User: The target is bacterial small ribosomal subunit protein bS20.

Target sequence: MANHRSAEKRDRQSIKRRERNRSRVSRLRTQIKKLRAAVEAGEQDKAREMLPGTLGLIDRTAQKGAIHANAAARRKSRLTKLVQGAQG

Starting nanobody, numbered sequentially along the chain: QVQLQESGGGLVQPGGSLRLSCAASGFTVYSYDVSWVRQAPGEGREWVSDIRGRSGTAFYADSVKGRFTIARDNVKNTLYLLMDSLKSDDTAVYYCARAEDDEDALTFEDFKHWGQGTQVTVSS

Structure prediction before any mutation:
Amino acid sequence: MANHRSAEKRDRQSIKRRERNRSRVSRLRTQIKKLRAAVEAGEQDKAREMLPGTLGLIDRTAQKGAIHANAAARRKSRLTKLVQGAQG
Amino acid sequence: QVQLQESGGGLVQPGGSLRLSCAASGFTVYSYDVSWVRQAPGEGREWVSDIRGRSGTAFYADSVKGRFTIARDNVKNTLYLLMDSLKSDDTAVYYCARAEDDEDALTFEDFKHWGQGTQVTVSS
């Protein structure tokens, strides 16, 4: 009985952690979409201004464990190349 | 339906080389980003490399950069991972995987299509 109640508590805490991580990932997706939209609109100055903040959000999201460090590195590299390759 | 099947794993000595293959069906490897992901015993999954569908631009984790090369063959609809200078830390099951939407591929939960995996063992 005690082990059963402890397992239920751990399950609820795991669900809460998962939900927080999904919220963090959702916030990151929104920021990435805004950056890509600026590139697609030809707003190169806006995209260059947004890039550091977006890269920082990727790093913080990875530091909190919501995405893997390698996925963060991959995404940072791809976004940097996207912004640097945008036409002015 | 999307299917991925890895092959080419095996036992190799440190410093050795190996080429993994990932045969794809139900989509073309030119149309989607396809990733190599590995999982060592008792550890979480680690992203290794991917190749961007249209451009063919390759990306690598720092742990494998300079040693691994991702490639693809559109005629055979197959993704490859060429692994050189293998180390014991490279021992893992290697999977190829694809997200449903490449724009949203931030976590392993976003990768909806996985192969069965191929074992690579680097041991003296």

Model: Every structure and outcome here is computed, and none has been measured in a lab.

User: What do Asp102→Pro and Asp104→Leu do in the binder's CDR3?

Model: Predicted affinity is higher, and this mutant becomes the reference, the design that further mutations build on. The starting nanobody has no reliable placement on the target. Now Pro102 makes a backbone hydrogen bond to target Arg75, and Leu104 rests against target Ile32 and Lys33. Proline may stiffen the loop while leucine covers a nonpolar patch of helix, though their effects cannot be separated.

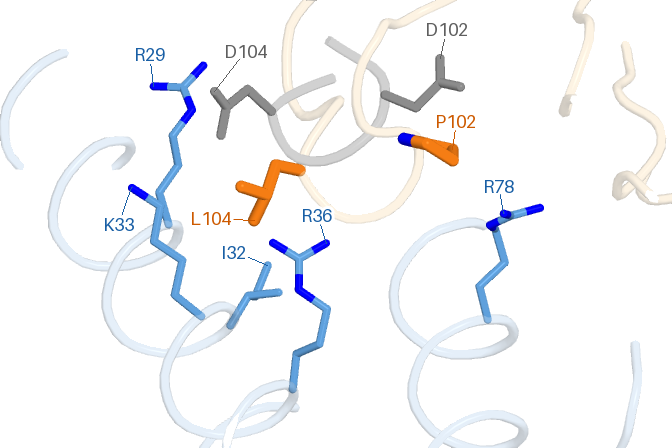
Asp102→Pro and Asp104→Leu near target Ile32, Lys33 and Arg78, with old side chains gray, new ones orange and target residues blue. The close-ups each come from a single predicted structure, whose polar contacts are dashed; only those that persist from model to model count as bonds in the text.

User: How about Phe59→Tyr in CDR2 with Asp110→Ser in CDR3?

Model: The modelled interaction gets much weaker, so the reference stays. There, Phe59 lies against target Ser77 and Arg78, and Asp110 forms a salt bridge with target Arg29. Serine removes that negative charge and tyrosine adds a hydroxyl to accommodate. Either could matter, but the mutant's placement is too uncertain to tell.

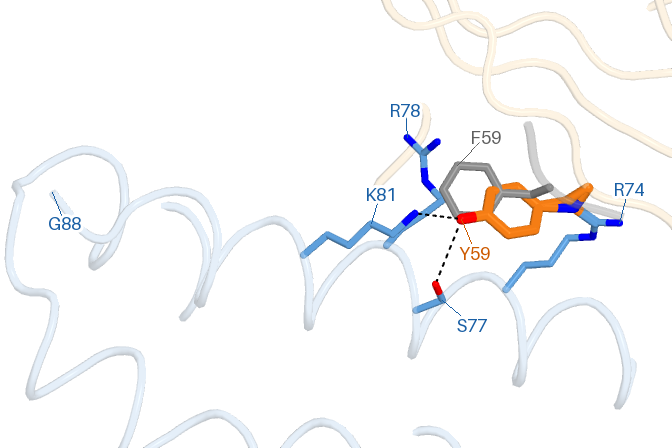
Phe59→Tyr with target Arg74, Ser77, Arg78 and Lys81.

User: And Arg52→Asn in CDR2 with Asp101→Leu in CDR3?

Model: This pair comes out behind in the prediction. Binder Arg52 sits close to the likewise positive target Arg78, which Asn52 only grazes. Leu101 gives up aspartate's salt bridge to target Arg36. Binder Glu103 gains contact with that arginine but loses its bridge to target Arg78. The lost charge pairs may outweigh any relief from repulsion.

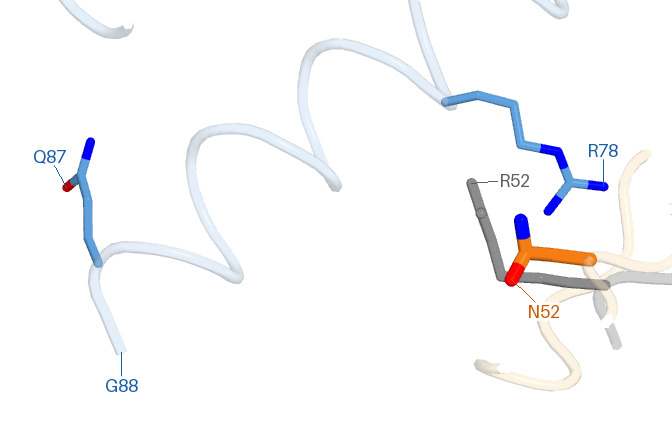
Arg52→Asn with target Arg78, Gln87 and Gly88.

User: What happens with Pro102→Asp and Ala105→Gln in CDR3?

Model: Predicted affinity is essentially unchanged, and neither mutation is kept. Asp102 retains the backbone hydrogen bond to target Arg75, so that bond does not require proline. Gln105 hydrogen-bonds to target Arg74, which alanine hardly reaches. Binder Arg52 and Glu103 gain some packing, but Glu103 loses its backbone bond to target Arg75, so gains and losses may cancel.

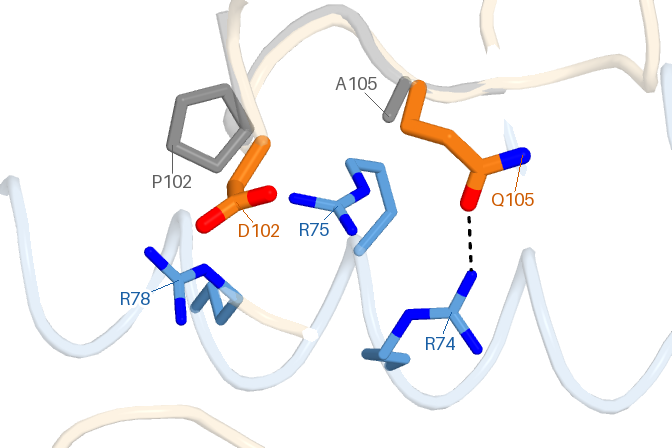
Pro102→Asp and Ala105→Gln with target Arg74, Arg75 and Arg78.

User: What about Glu103→Trp and Thr107→Phe, both in CDR3?

Model: The mutant falls far behind in the prediction, with no dependable pose. In the reference, Glu103 forms salt bridges with target Arg75 and Arg78, and Thr107 sits against target Val25. Tryptophan cannot replace those charge pairs, and either large ring might crowd the loop.

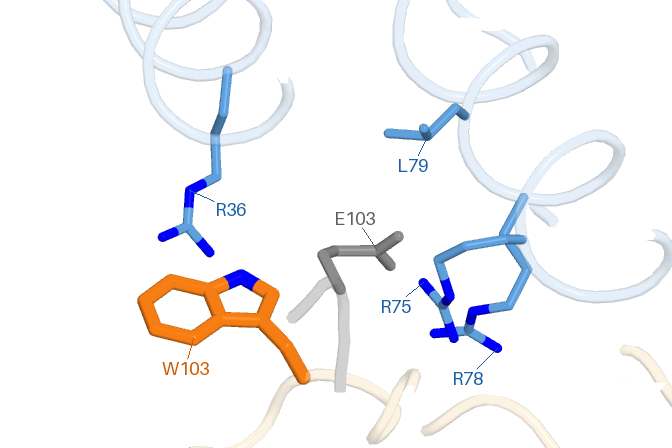
Glu103→Trp, laid onto the reference pose, with target Arg36, Arg75, Arg78 and Leu79.

User: How do Asp50→Tyr and Ser55→His fare in CDR2?

Model: Predicted affinity is much lower. The reference pairs Asp50 with target Arg74 in a salt bridge and sets Ser55 against target Gln87, whereas the mutant cannot be placed with confidence. Losing an acid beside an arginine is a plausible cost, as is the extra bulk at both sites.

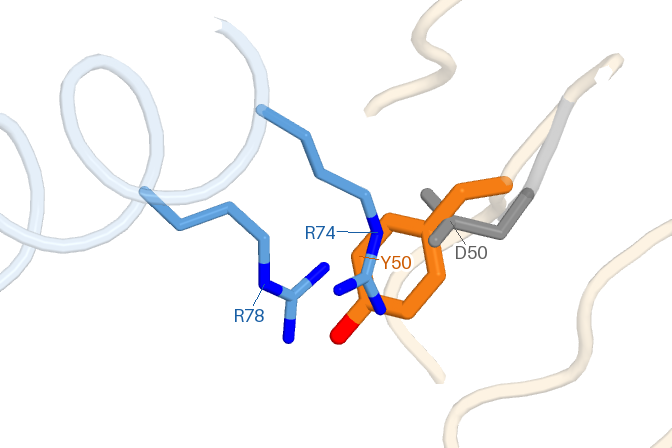
Asp50→Tyr, laid onto the reference pose, with target Arg74 and Arg78.

User: What if Ser55→Asn, Ala105→Asp and Asp110→Glu come together?

Model: The modelled interaction gets weaker. Asp105 gains salt bridges to target Arg74 and Arg75, and Glu110 preserves the bridge to target Arg29, both of which look favorable. However, Asn55 loses serine's contact with target Gln87, and binder Glu103 loses its bridge to target Arg78. The contacts do not clearly explain the net loss.

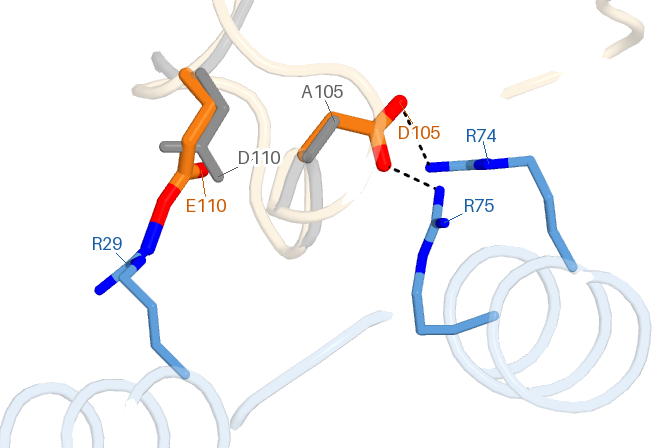
Ala105→Asp and Asp110→Glu with target Arg29, Arg74 and Arg75.

User: And Phe59→Lys with Thr107→Tyr?

Model: That mutant comes out far behind in the prediction and has no reliable placement. Lysine puts a positive charge where Phe59 lies against target Ser77 and Arg78, which may cause repulsion. Tyrosine may also be too large for threonine's spot beside target Val25.

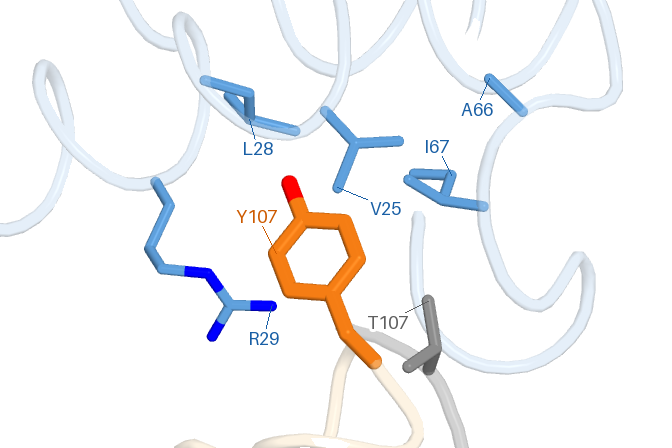
Thr107→Tyr with target Val25, Leu28, Arg29 and Ile67.

User: What comes of Arg52→Glu in CDR2 with Glu100→Asp and Glu103→Asp in CDR3?

Model: The modelled interaction gets stronger, and all three enter the reference. Glu52 turns a close approach of like charges into a salt bridge with target Arg78. The shorter Asp103 bridges target Arg36 and Arg78, where glutamate bridges Arg75 and Arg78. Binder position 100 makes no lasting contact either way, and Leu104 gains packing against target Arg29. The charge reversal is an appealing explanation, but it is not tested alone.

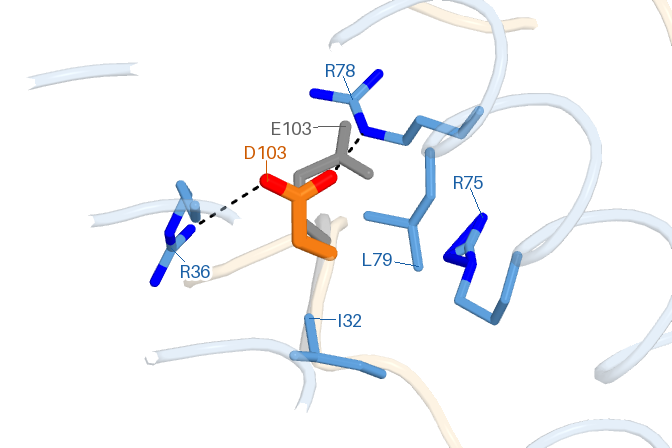
Glu103→Asp with target Arg36, Arg75, Arg78 and Leu79.

User: How about Ala105→Ile and Leu106→Gln in CDR3?

Model: Predicted affinity is far lower, and the pose becomes uncertain. In the reference, Leu106 nestles among target Val25, Leu28, Arg29, Ile32 and Arg75, a patch rich in hydrocarbon that probably suits polar glutamine poorly. Isoleucine adds branched, nonpolar bulk where Ala105 just brushes target Arg74 and Arg75.

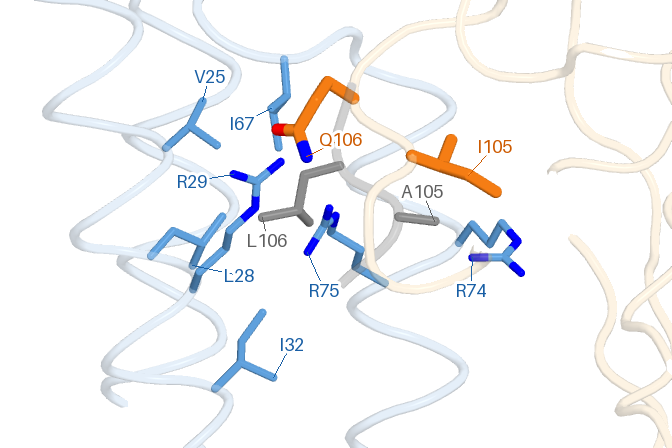
Ala105→Ile and Leu106→Gln with target Val25, Leu28, Ile32, Arg74 and Arg75.

User: What do Arg54→Trp in CDR2 and Asp103→Glu and Phe111→Val in CDR3 do?

Model: Together they come out behind in the prediction. Neither residue at binder position 54 holds a steady contact, and Val111 loses phenylalanine's faint touch on target Arg74. Glu103 keeps the salt bridge to target Arg36 but drops the one to Arg78. That may be the cost, despite new packing between binder Phe59 and target Ala73.

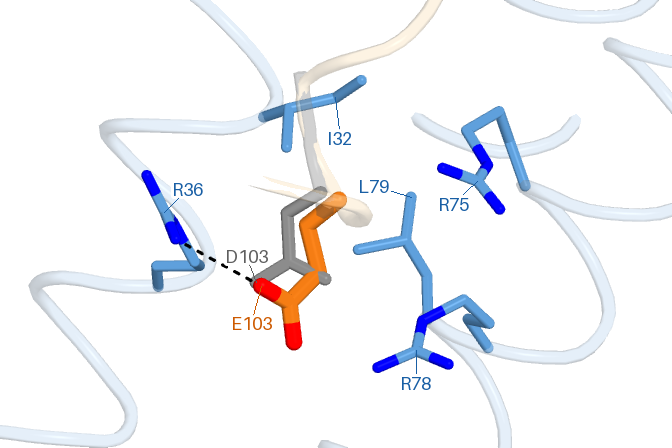
Asp103→Glu with target Arg36, Arg75 and Arg78.

User: What if Pro102→Asp and Leu104→Asp restore those starting residues?

Model: The modelled interaction weakens. Position 102 keeps its backbone bond to target Arg75, but Asp104 trades leucine's packing against target Arg29, Ile32 and Lys33 for a backbone hydrogen bond to Arg29. Binder Trp47, Asp101 and Leu106 also lose contacts with target Arg74, Arg36 and Val25, respectively. Since Asp102 is tolerated alongside Gln105, losing leucine seems the likelier cause, though it is not isolated.

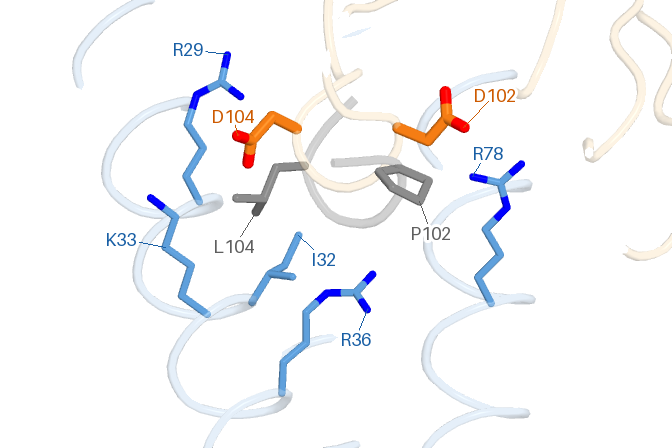
Pro102→Asp and Leu104→Asp with target Arg29, Ile32, Lys33 and Arg78.

User: And Asp50→Trp with Thr57→Trp in CDR2?

Model: Predicted affinity is lower. Trp50 touches target Ala71 in place of aspartate's salt bridge to Arg74. Trp57 leans on target Arg74, whereas threonine skims Lys81. Binder Glu52 picks up a bridge to target Arg74, but binder Asp33 loses its bridge to Arg78, and framework Trp47 leaves target Asn70 and Arg74. The rings appear to rearrange this side of the interface.

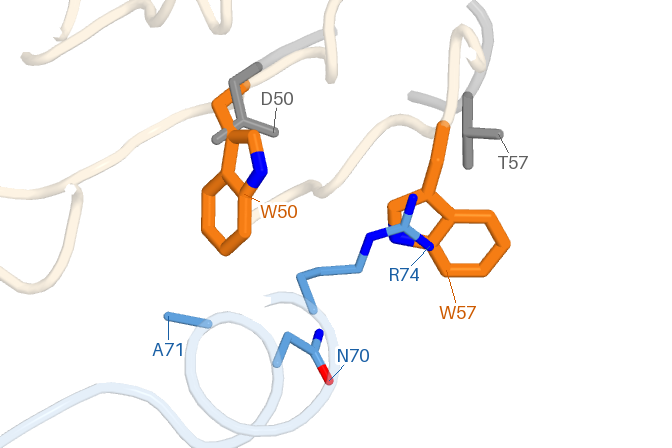
Asp50→Trp and Thr57→Trp, with the old binder laid onto the new pose, near target Asn70, Ala71 and Arg74.

User: How do Ser55→Asp and Ala105→Glu fare?

Model: This mutant comes out far ahead in the prediction and becomes the reference. Both old residues make only glancing contact. Asp55 now forms a salt bridge with target Lys81, while Glu105 bridges target Arg74 and Arg75 and adds a backbone hydrogen bond to Arg75. Binder Glu52 gains a hydrogen bond to target Ser77, though Leu106 slips off target Ile32. Matching more of the helix's positive charge probably explains the gain, with each acid's share unknown.

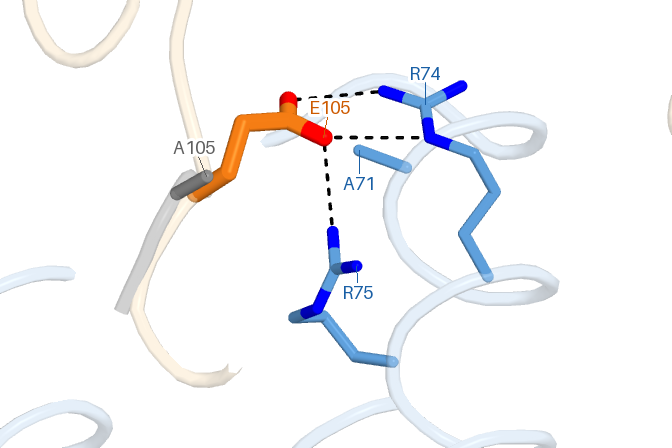
Ala105→Glu with target Ala71, Arg74 and Arg75.

User: What happens with Pro102→Asp, Asp103→Glu and Glu105→Ala?

Model: The result is a weaker modelled interaction. Asp102 keeps proline's contacts. Glu103 still bridges target Arg36 but merely packs against Arg78 and no longer touches Leu79. Ala105 surrenders the salt bridges to target Arg74 and Arg75. Reduced charge pairing at binder positions 103 and 105 is the likely reason.

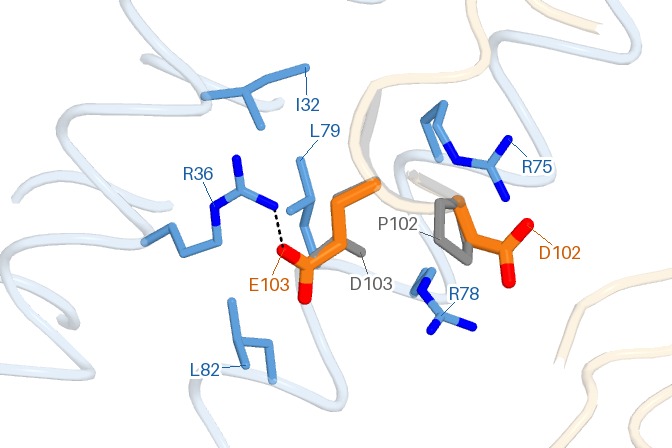
Pro102→Asp and Asp103→Glu with target Arg36, Arg75, Arg78 and Leu79.

User: What about Pro102→Phe with Glu105→Gln?

Model: Predicted affinity is much lower. Both positions keep their backbone bonds to target Arg75, but neutral Gln105 offers a hydrogen bond to target Arg74 in place of glutamate's salt bridges. Phe102 lacks proline's packing against target Arg78, and binder Phe59 and Leu104 lose touch with target Ser77 and Arg29, respectively. Lost charge and an altered loop fit may both contribute.

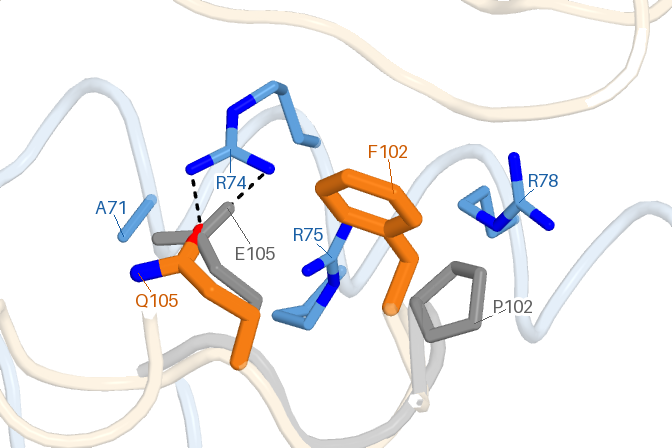
Pro102→Phe and Glu105→Gln with target Arg74, Arg75 and Arg78.

User: And Glu52→Phe with Phe59→Thr?

Model: The modelled interaction gets far weaker. In the current reference, Glu52 hydrogen-bonds to target Ser77 and forms a salt bridge with Lys81, both of which Phe52 only brushes. Thr59 scarcely reaches target Arg74, whereas the phenylalanine ring covers Ala73, Arg74 and Ser77. Binder Asp33 also loses its bridge to target Arg75. The pair seems to sacrifice both charge matching and surface coverage.

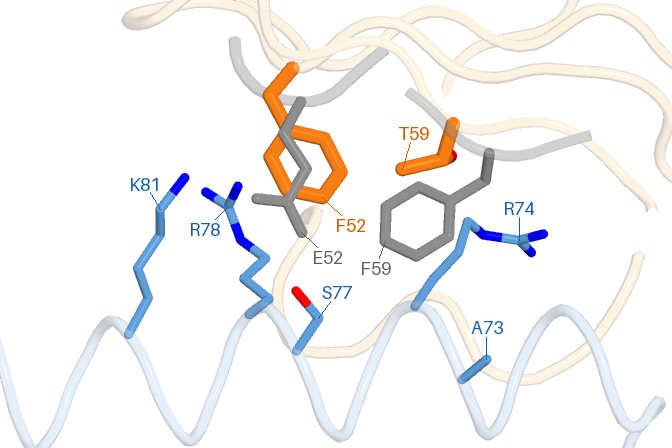
Glu52→Phe and Phe59→Thr with target Ala73, Arg74, Ser77, Arg78 and Lys81.

User: What comes of Arg54→Gly, Asp103→Glu and Leu104→Asp?

Model: They land far behind in the prediction, without a trustworthy pose. Arg54 has no stable target contact to lose, although glycine could loosen CDR2. Lengthening Asp103 may disturb its bridges to target Arg36 and Arg78, and aspartate is probably a poor substitute for Leu104 against target Ile32 and its neighbors.

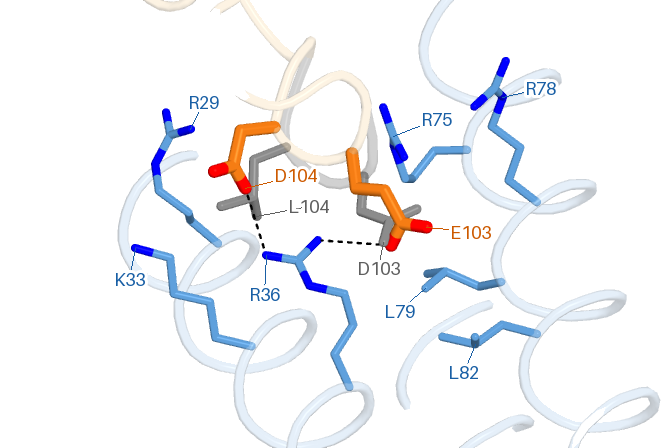
Asp103→Glu and Leu104→Asp with target Arg29, Lys33, Arg36 and Arg78.

User: How about Asp50→Leu with Asp101→Gly?

Model: Predicted affinity is far lower, so the reference stands. There, Asp50 lies against target Arg74 and Asp101 forms a salt bridge with target Arg36. Removing both acids may reduce attraction, and glycine may make CDR3 floppier, but the mutant has no well-defined placement in which to check this.

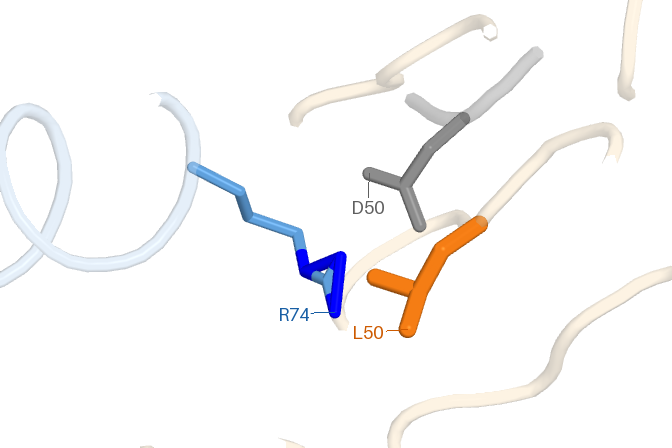
Asp50→Leu with target Arg74.

User: Which design does best overall?

Model: It is the reference carrying Arg52→Glu, Ser55→Asp, Glu100→Asp, Asp102→Pro, Glu103→Asp, Asp104→Leu and Ala105→Glu. It comes out far ahead of the start in the prediction, with a confidently modelled interface.

Its sequence is: QVQLQESGGGLVQPGGSLRLSCAASGFTVYSYDVSWVRQAPGEGREWVSDIEGRDGTAFYADSVKGRFTIARDNVKNTLYLLMDSLKSDDTAVYYCARADDPDLELTFEDFKHWGQGTQVTVSS

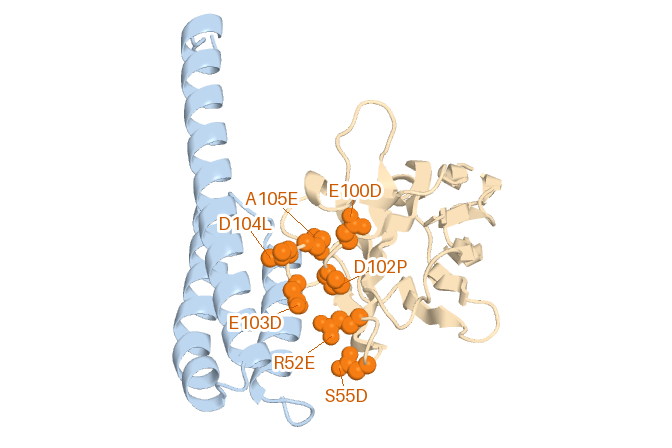
The whole final complex, with the target pale blue, the binder pale orange and side chains that differ from the start as orange spheres.

User: What does this target want from a binder?

Model: The predictions favor acids placed to meet the arginines and lysines on the target's helices. In CDR3, Asp101 pairs with target Arg36, Asp103 with Arg36 and Arg78, Glu105 with Arg74 and Arg75, and Asp110 with Arg29. Asp33 in CDR1 bridges target Arg75 and Arg78. In CDR2, Glu52 and Asp55 share target Lys81, while Asp50 lies against target Arg74.

They also favor nonpolar packing beside those charges. Binder Leu104 and Leu106, with the compact Thr107, cover the target helix from Val25 to Lys33. Binder Trp47 and Phe59 lay their rings along target Asn70 to Ser77. Pro102 supplies a backbone bond to target Arg75 and may help shape the loop.

Because the mutations come in groups, advice on any single position is an inference. With that limit, the predictions disfavor removing the paired acids, lengthening Asp103, making either leucine polar, replacing Phe59, or adding large aromatic rings to these loops. They favor negative charge where it reaches a basic partner, with leucine kept at binder positions 104 and 106.